# Side-chain swaps in a minibinder against IF-3

The target was translation initiation factor IF-3 from Mesoplasma florum.

Target sequence: MDQRRNNSKPIKNQDPINAFIRAREVLIIGDNGEKLGPLKRNEAIQLAEEKGLDLMQVGQQPDGLAICKILDYGKFRYQQQKKNKEAKKNQVKVENKEIRLTVNIGQHDLVTKAKKAREFLEAGDRVKISLKFKGREIAYMDLGKETLDRFYKEIEDIAKIEKEAKLTSRFLDMYVVPKK

Starting binder: SNEDLLELFKVLVEEYGVEDLAEYILNPSEEFLKEAVEIAREKGFSEEKVAKQESELKNVLKLVRIYFNSPAKKRRELERKLQVIFDILDKLEQ

Folding the sequences together gives this model.
Amino acid sequence: MDQRRNNSKPIKNQDPINAFIRAREVLIIGDNGEKLGPLKRNEAIQLAEEKGLDLMQVGQQPDGLAICKILDYGKFRYQQQKKNKEAKKNQVKVENKEIRLTVNIGQHDLVTKAKKAREFLEAGDRVKISLKFKGREIAYMDLGKETLDRFYKEIEDIAKIEKEAKLTSRFLDMYVVPKK
Amino acid sequence: SNEDLLELFKVLVEEYGVEDLAEYILNPSEEFLKEAVEIAREKGFSEEKVAKQESELKNVLKLVRIYFNSPAKKRRELERKLQVIFDILDKLEQ
């Protein structure tokens, strides 16, 4: 039942701050590795509030203790967005694209999607080829692998397999990259 | 109302667990809202009750978006409006 956690995950835009932190106790770390705590979450929130700042969760220990920093979250987000823009400028312009298939995809549609994957690969992008099993289709693993093999045959002249097909939950995913 | 939210959150915790529900609230989306309404219907709430639950959840998600787009002083004020959600999550973690 809990395998559903890998489906439909929210797009993470925000870090847990203040009362959105779900741990009961926290450890506050400073920029130089200074440690304060463990403290109750609300005590740590009050410390941040007294400084006019936020308590932000940056990690969690296996026992549930949240690792937190005290900082201005608005400033942190601005600096992270600035760093992300710089990292994108410095990338070799390799993007990750996704092509989704079904087990029963017809040949015409498969060829259409292969043409799209070819465009991505010619642009230098990494392509995730994801086949979602619906309902009882998961019993047809061999047919799913056959569908992925048919798809790969359409692009094998310009692509190499980075990661072989692997089942995770209801998705059979394969990753390909351009041949060099 | 707070009661409508509590009843909705109980069934959402059964579906997602408290940690995942908190993450969905932290990162509001239309997809989550639609799924929450579907779960409420599956649990047998009346359409009238589902409509109230949807309205309350929409308001909460709107406040969360405002919260994260506000300066620190405004966030402190908004935490009082969001206190009902934090209280519900704390209660259901037990």

Nothing here was measured; all structures and binding effects were computational predictions.

## Variant 1: Tyr67→Gln

Tyr67, in the binder's helix 4, lay against target Ile17 and Phe20 and hydrogen-bonded to Asn18. Predicted affinity after the swap turned out much lower, so the starting binder remained the working design. No reliable binding pose emerged. Glutamine can hydrogen-bond, but probably could not replace the ring's broad nonpolar surface.

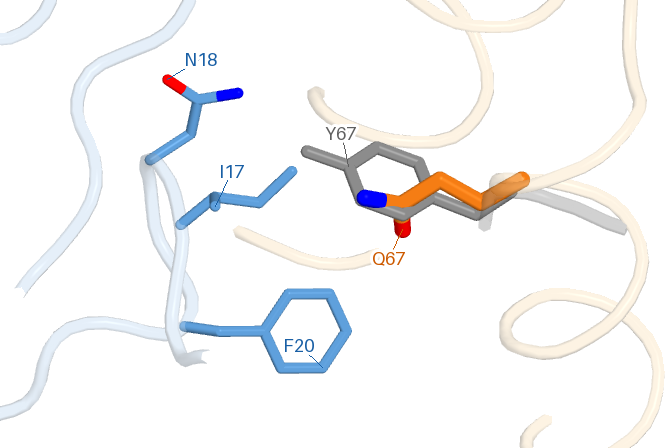
Tyr67→Gln overlaid on the earlier pose, with the old side chain gray, the new one orange and target Ile17, Asn18 and Phe20 blue. Only one of the repeated predictions is pictured each time, with dashes for its possible hydrogen bonds; only those that persist from model to model count as bonds in the text.

## Variant 2: Tyr24→Arg + Leu82→Phe

Binder Tyr24 in helix 2 rested on target Pro10, while Leu82 in helix 5 had no consistent target partner. The swaps loosened the modelled hold and were dropped. Arginine kept the Pro10 contact and hydrogen-bonded to the backbone of target Asn7 and Ser8; phenylalanine found no steady partner. Binder Leu26 and Leu89 lost some packing, but the contacts did not single out either swap.

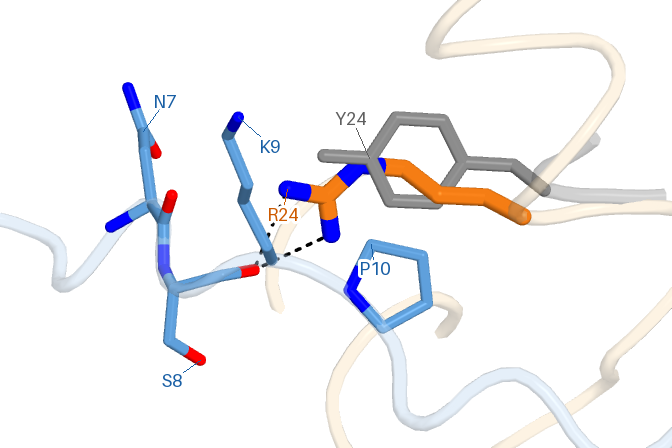
Tyr24→Arg beside target Asn7, Ser8 and Pro10.

## Variant 3: Asn27→Tyr

Binder loop residue Asn27 touched target Pro10 and hydrogen-bonded to the backbone of Asn13 and Gln14. Computed affinity was reduced, and asparagine stayed. Tyrosine met target Pro10, Lys12 and Gln14, keeping the Gln14 bond but losing the one to Asn13. A compact amide may have suited this backbone better.

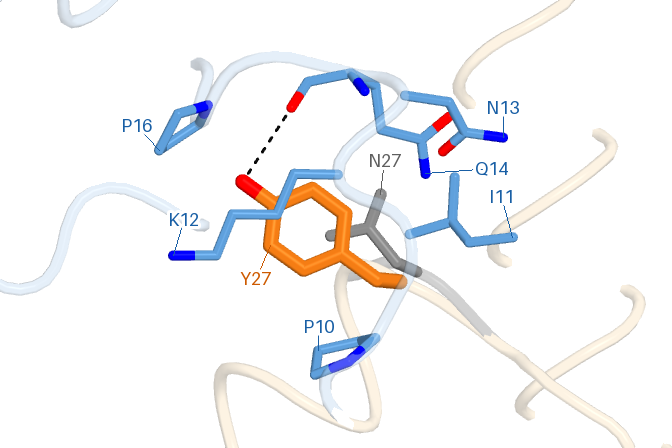
Asn27→Tyr with target Pro10, Lys12, Asn13 and Gln14.

## Variant 4: Phe86→Glu

Phe86, in binder helix 5, covered target Ala19 and Phe20. The swap was predicted to be highly detrimental relative to the working design and was discarded. Glutamate formed a salt bridge with target Arg22 instead, while binder Asp90 lost its bridge to target Arg41. The new charge pair apparently could not repay the lost hydrophobic packing.

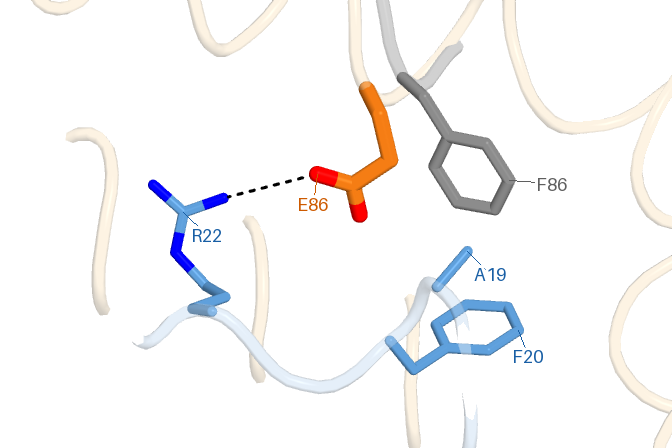
Phe86→Glu near target Ala19, Phe20 and Arg22, with the old binder overlaid on the new pose.

## Variant 5: Ala22→Asp + Asp90→Trp

Binder Ala22 in helix 2 touched target Arg22, and Asp90 in helix 5 formed salt bridges with target Arg22 and Arg41. Predicted affinity came out lower, so neither swap was kept. The new aspartate paired with Arg22, while tryptophan leaned against the arginines. Losing the charge at 90 may have outweighed those gains, though neither swap was tested alone.

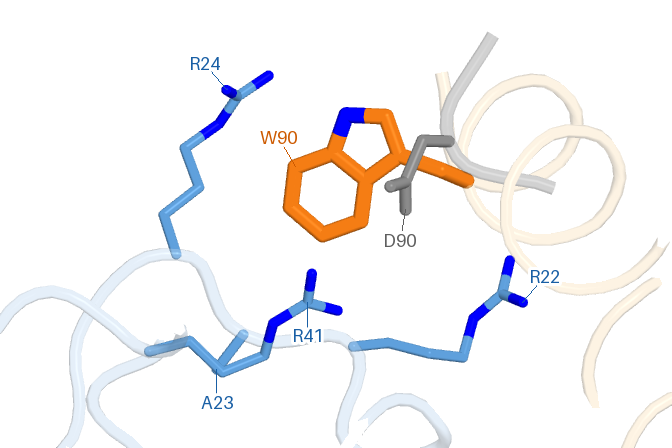
Asp90→Trp beside target Arg22 and Arg41.

## Variant 6: Phe86→Asp

This swap replaced the binder ring covering target Ala19 and Phe20 with a short acid. The expected hold became far looser, and phenylalanine stayed. The binder could not be placed with confidence. As with glutamate, a charge was probably a poor match for this nonpolar patch.

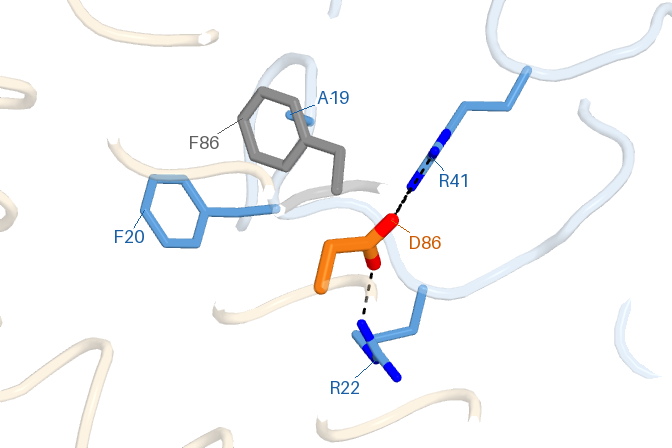
Phe86→Asp with target Ala19, Phe20, Arg22 and Arg41.

## Variant 7: Glu23→Asp + Glu93→Tyr

Binder Glu23 in helix 2 and Glu93 in helix 5 formed salt bridges with target Lys12 and Arg22, respectively. Modelled affinity was essentially unchanged, and the working design stood. Aspartate preserved the Lys12 bridge, and tyrosine lay against target Arg22 and Ala23. That packing may have offset the loss of Arg22's bridges to binder positions 90 and 93.

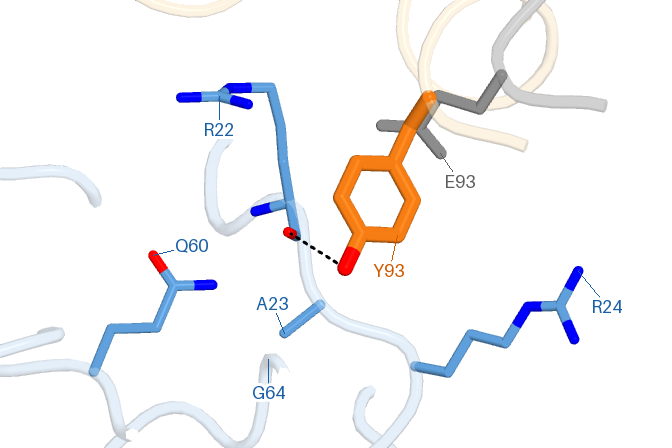
Glu93→Tyr near target Arg22, Ala23 and Arg24.

## Variant 8: Val64→Ser + Glu93→Leu

Binder Val64 in helix 4 touched target Phe20, while binder Glu93 paired with target Arg22. The combination was predicted to harm binding severely and was dropped. Serine only grazed Phe20, and leucine hardly reached target Arg24. Since position 93 had tolerated tyrosine, lost packing at 64 seemed the likelier cause, though it was not isolated.

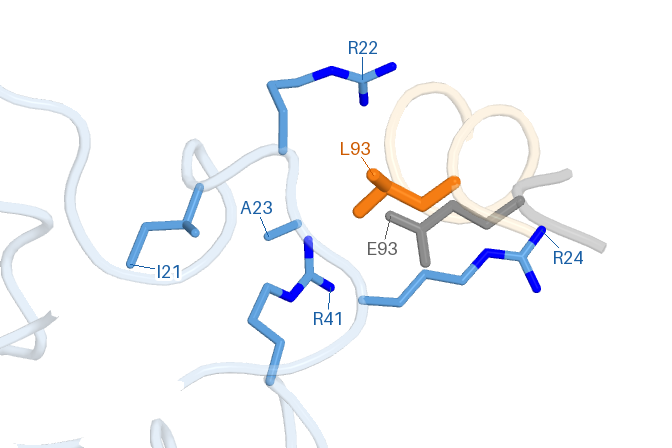
Glu93→Leu near target Arg22, Arg24 and Arg41.

## Variant 9: Glu93→Ser

Here binder Glu93, a salt-bridge partner of target Arg22, changed alone. Computed affinity turned out about the same, and the swap was not adopted. Serine made only glancing contact with Arg22, suggesting that this bridge near the binder's end contributed little.

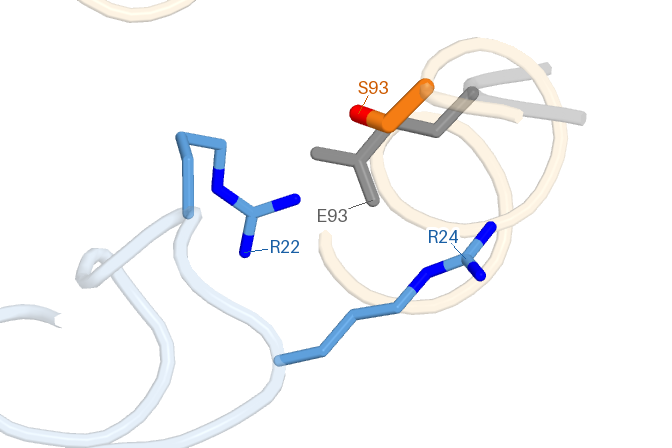
Glu93→Ser with target Arg22 and Arg24.

## Variant 10: Arg75→Gly + Asp90→Gln

In binder helix 5, Arg75 paired with target Asp54, and Asp90 with target Arg22 and Arg41. The swaps left the predicted hold much looser and were rejected. No dependable pose was found. Removing complementary charges could have explained it, as could glycine's tendency to destabilize helices.

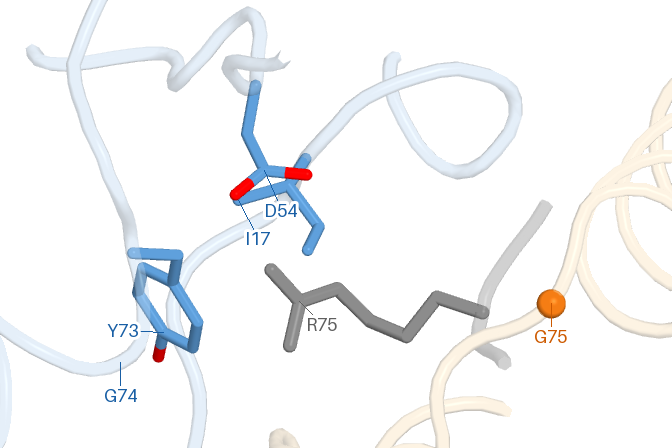
Arg75→Gly overlaid on the earlier pose, near target Ile17, Asp54 and Tyr73.

## Variant 11: Leu26→Ile

Leu26, in binder helix 2, contacted target Gln14, Asp15, Pro16 and Phe20. Predicted affinity improved, and Ile26 entered the working design. Isoleucine sat against Pro16 and Phe20, and binder Asn27 gained packing against target Gln14, although binder Glu79 lost its hydrogen bond to target Asn18. Branching closer to the backbone may have fitted this target loop more neatly.

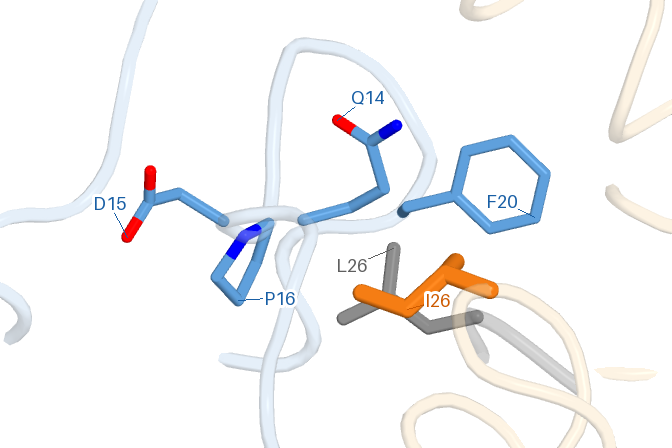
Leu26→Ile with target Gln14, Asp15, Pro16 and Phe20.

## Variant 12: Asn27→Asp

Binder Asn27 now touched target Lys12 and Gln14, still bonding to the backbone of Asn13 and Gln14. The swap was computed to be detrimental relative to the working design and was left out. Aspartate kept the Asn13 bond but lost the Gln14 bond, plausibly because a carboxylate lacks the amide's hydrogen-bond donor.

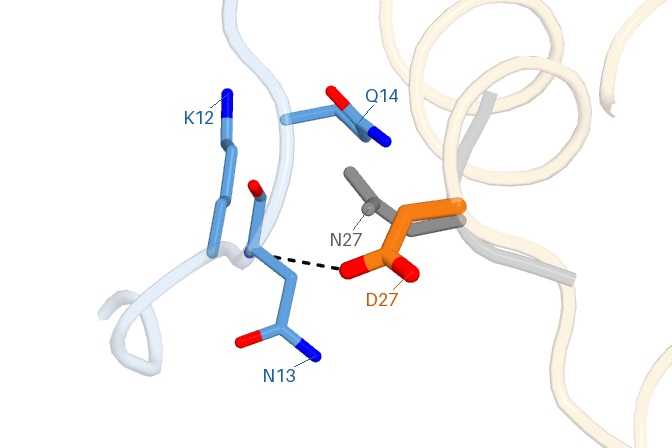
Asn27→Asp near target Lys12, Asn13 and Gln14, with the old binder overlaid on the new pose.

## Variant 13: Tyr67→Gln

This swap recurred with Ile26 in place, where binder Tyr67 still engaged target Ile17, Asn18 and Phe20. Predicted affinity turned out far lower, so tyrosine stayed. Glutamine merely brushed Phe20. Binder Glu79 regained its bond to Asn18, which apparently could not make up for the missing ring.

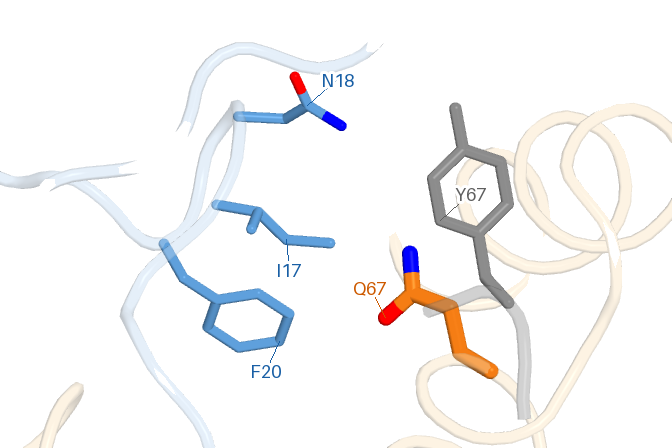
Tyr67→Gln beside target Ile17, Asn18 and Phe20.

## Variant 14: Tyr67→Arg

Arginine replaced the same binder tyrosine at target Ile17, Asn18 and Phe20. The modelled hold loosened greatly, and the swap was discarded. No trustworthy pose resulted. Like glutamine, arginine offered hydrogen-bonding groups but presumably matched the hydrophobic surface poorly.

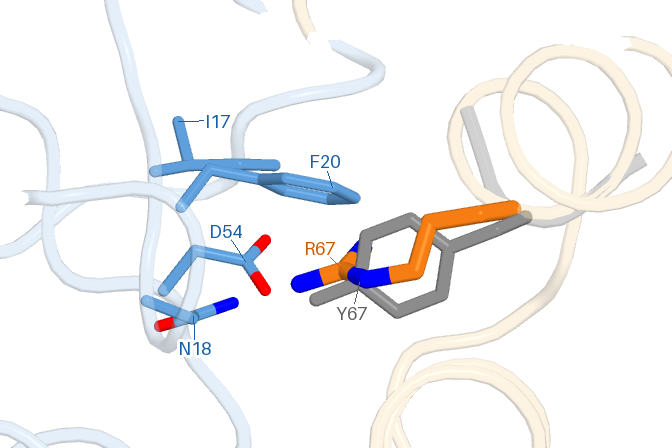
Tyr67→Arg with target Ile17, Asn18, Phe20 and Asp54.

## Variant 15: Ala72→Val

Ala72, in binder helix 5, scarcely reached target Gly52 and Asp54. Expected affinity improved, and Val72 joined Ile26 in the working design. Valine settled against target Leu53, and binder Glu19 picked up contact with target Arg22. The extra methyl groups probably filled space that alanine had left open.

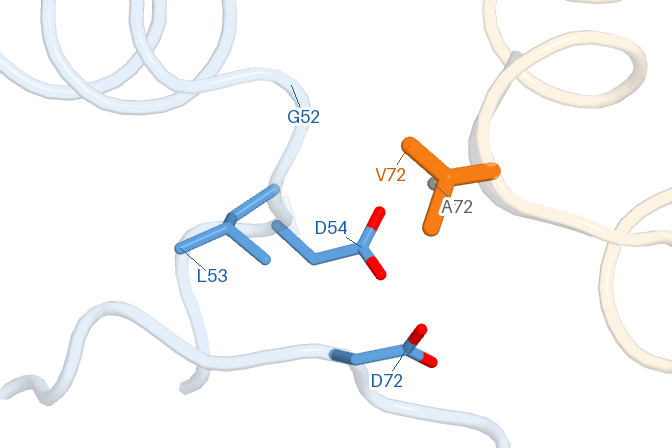
Ala72→Val near target Gly52, Leu53 and Asp54, with the old binder overlaid on the new pose.

## Variant 16: Glu23→Met + Phe68→Tyr

Binder Glu23 by now only skimmed target Gln14, while Phe68 in helix 4 nestled among target Gln14, Ile17, Phe20 and Tyr73. The pair was predicted to benefit binding, and both swaps were carried forward. Methionine reached target Pro16. Tyrosine kept the ring's contacts and added hydrogen bonds to the backbone of target Asp15 and Ile17. Either the added nonpolar contact or the hydroxyl could have helped; their shares were not separated.

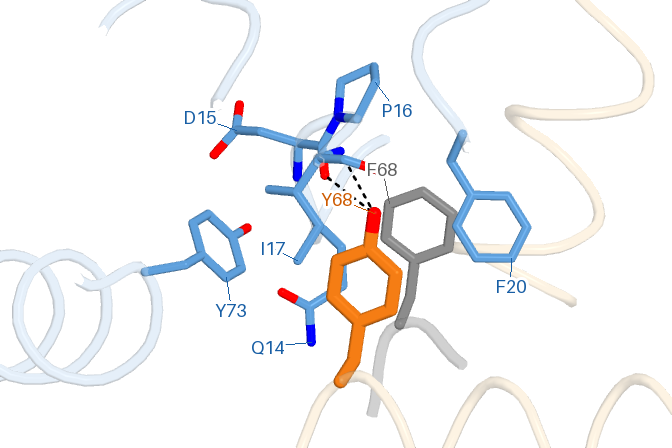
Phe68→Tyr among target Gln14, Asp15, Ile17, Phe20 and Tyr73.

## Variant 17: Tyr68→Ser + Arg76→Asn

Binder Tyr68 made the contacts just described, while Arg76 in helix 5 touched target Glu49 and bonded to the backbone of Leu53. Computed affinity was sharply reduced, and neither swap was kept. The binder shifted, leaving serine faintly touching target Tyr73 and Arg77, and asparagine just reaching Glu49. The shorter side chains probably could not span the interface, though either swap might have dominated.

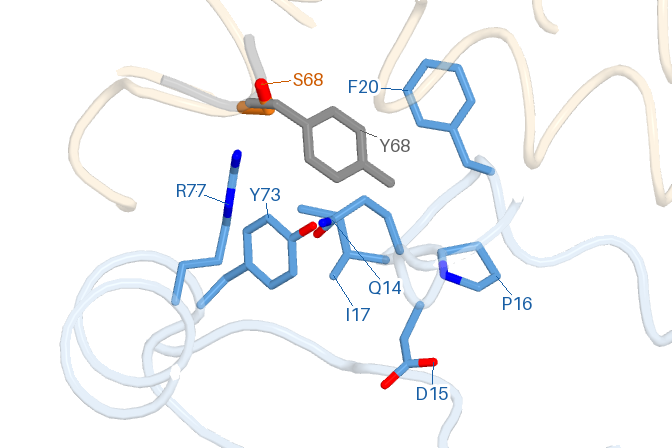
Tyr68→Ser with target Ile17, Phe20, Tyr73 and Arg77.

## Variant 18: Val64→Phe

Binder Val64 sat against target Phe20. The swap made the predicted hold far looser, so valine stayed. No convincing bound arrangement appeared. Although hydrophobic, phenylalanine was probably too bulky for this spot.

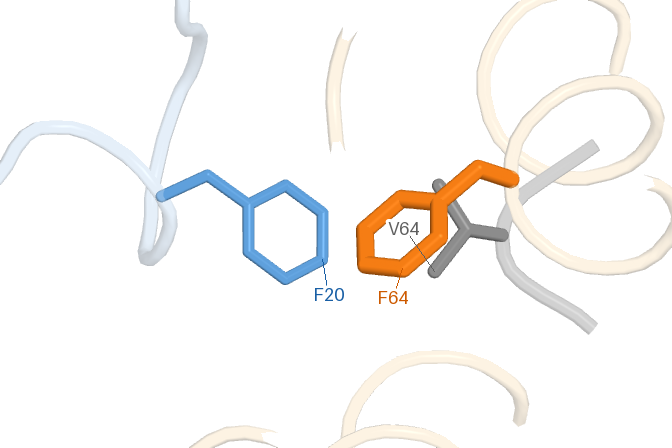
Val64→Phe beside target Phe20.

## Final design: Glu23→Met + Leu26→Ile + Phe68→Tyr + Ala72→Val

The best design was variant 16, which had a confidently modelled interface and was predicted to bind far better than the starting binder.

Final sequence: SNEDLLELFKVLVEEYGVEDLAMYIINPSEEFLKEAVEIAREKGFSEEKVAKQESELKNVLKLVRIYYNSPVKKRRELERKLQVIFDILDKLEQ

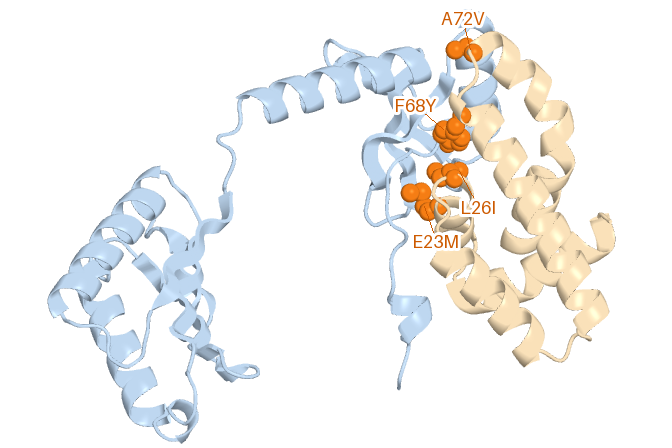
The final complex, with the target pale blue, the binder pale orange and the changed side chains as orange spheres.

## What this target wanted from a binder

The predictions favored a closely fitted hydrophobic surface around target Pro16, Ile17 and Phe20. On the binder, that meant aromatic rings at 67, 68 and 86, isoleucine at 26 and a compact valine at 64. Tyr68, bonding to the target backbone, was favored together with Met23.

Around that core, they favored binder Asn27 for backbone hydrogen bonds and Val72 against target Leu53. They also supported keeping binder Arg75 near target Asp54, Arg76 near target Leu53, and Asp90 near target Arg22 and Arg41, although that evidence came only from paired swaps. Binder position 93 was more forgiving.

The changes to avoid, by these predictions, were trading core rings for nonaromatic polar or charged groups, putting a large ring at 64, and giving up the amide at 27.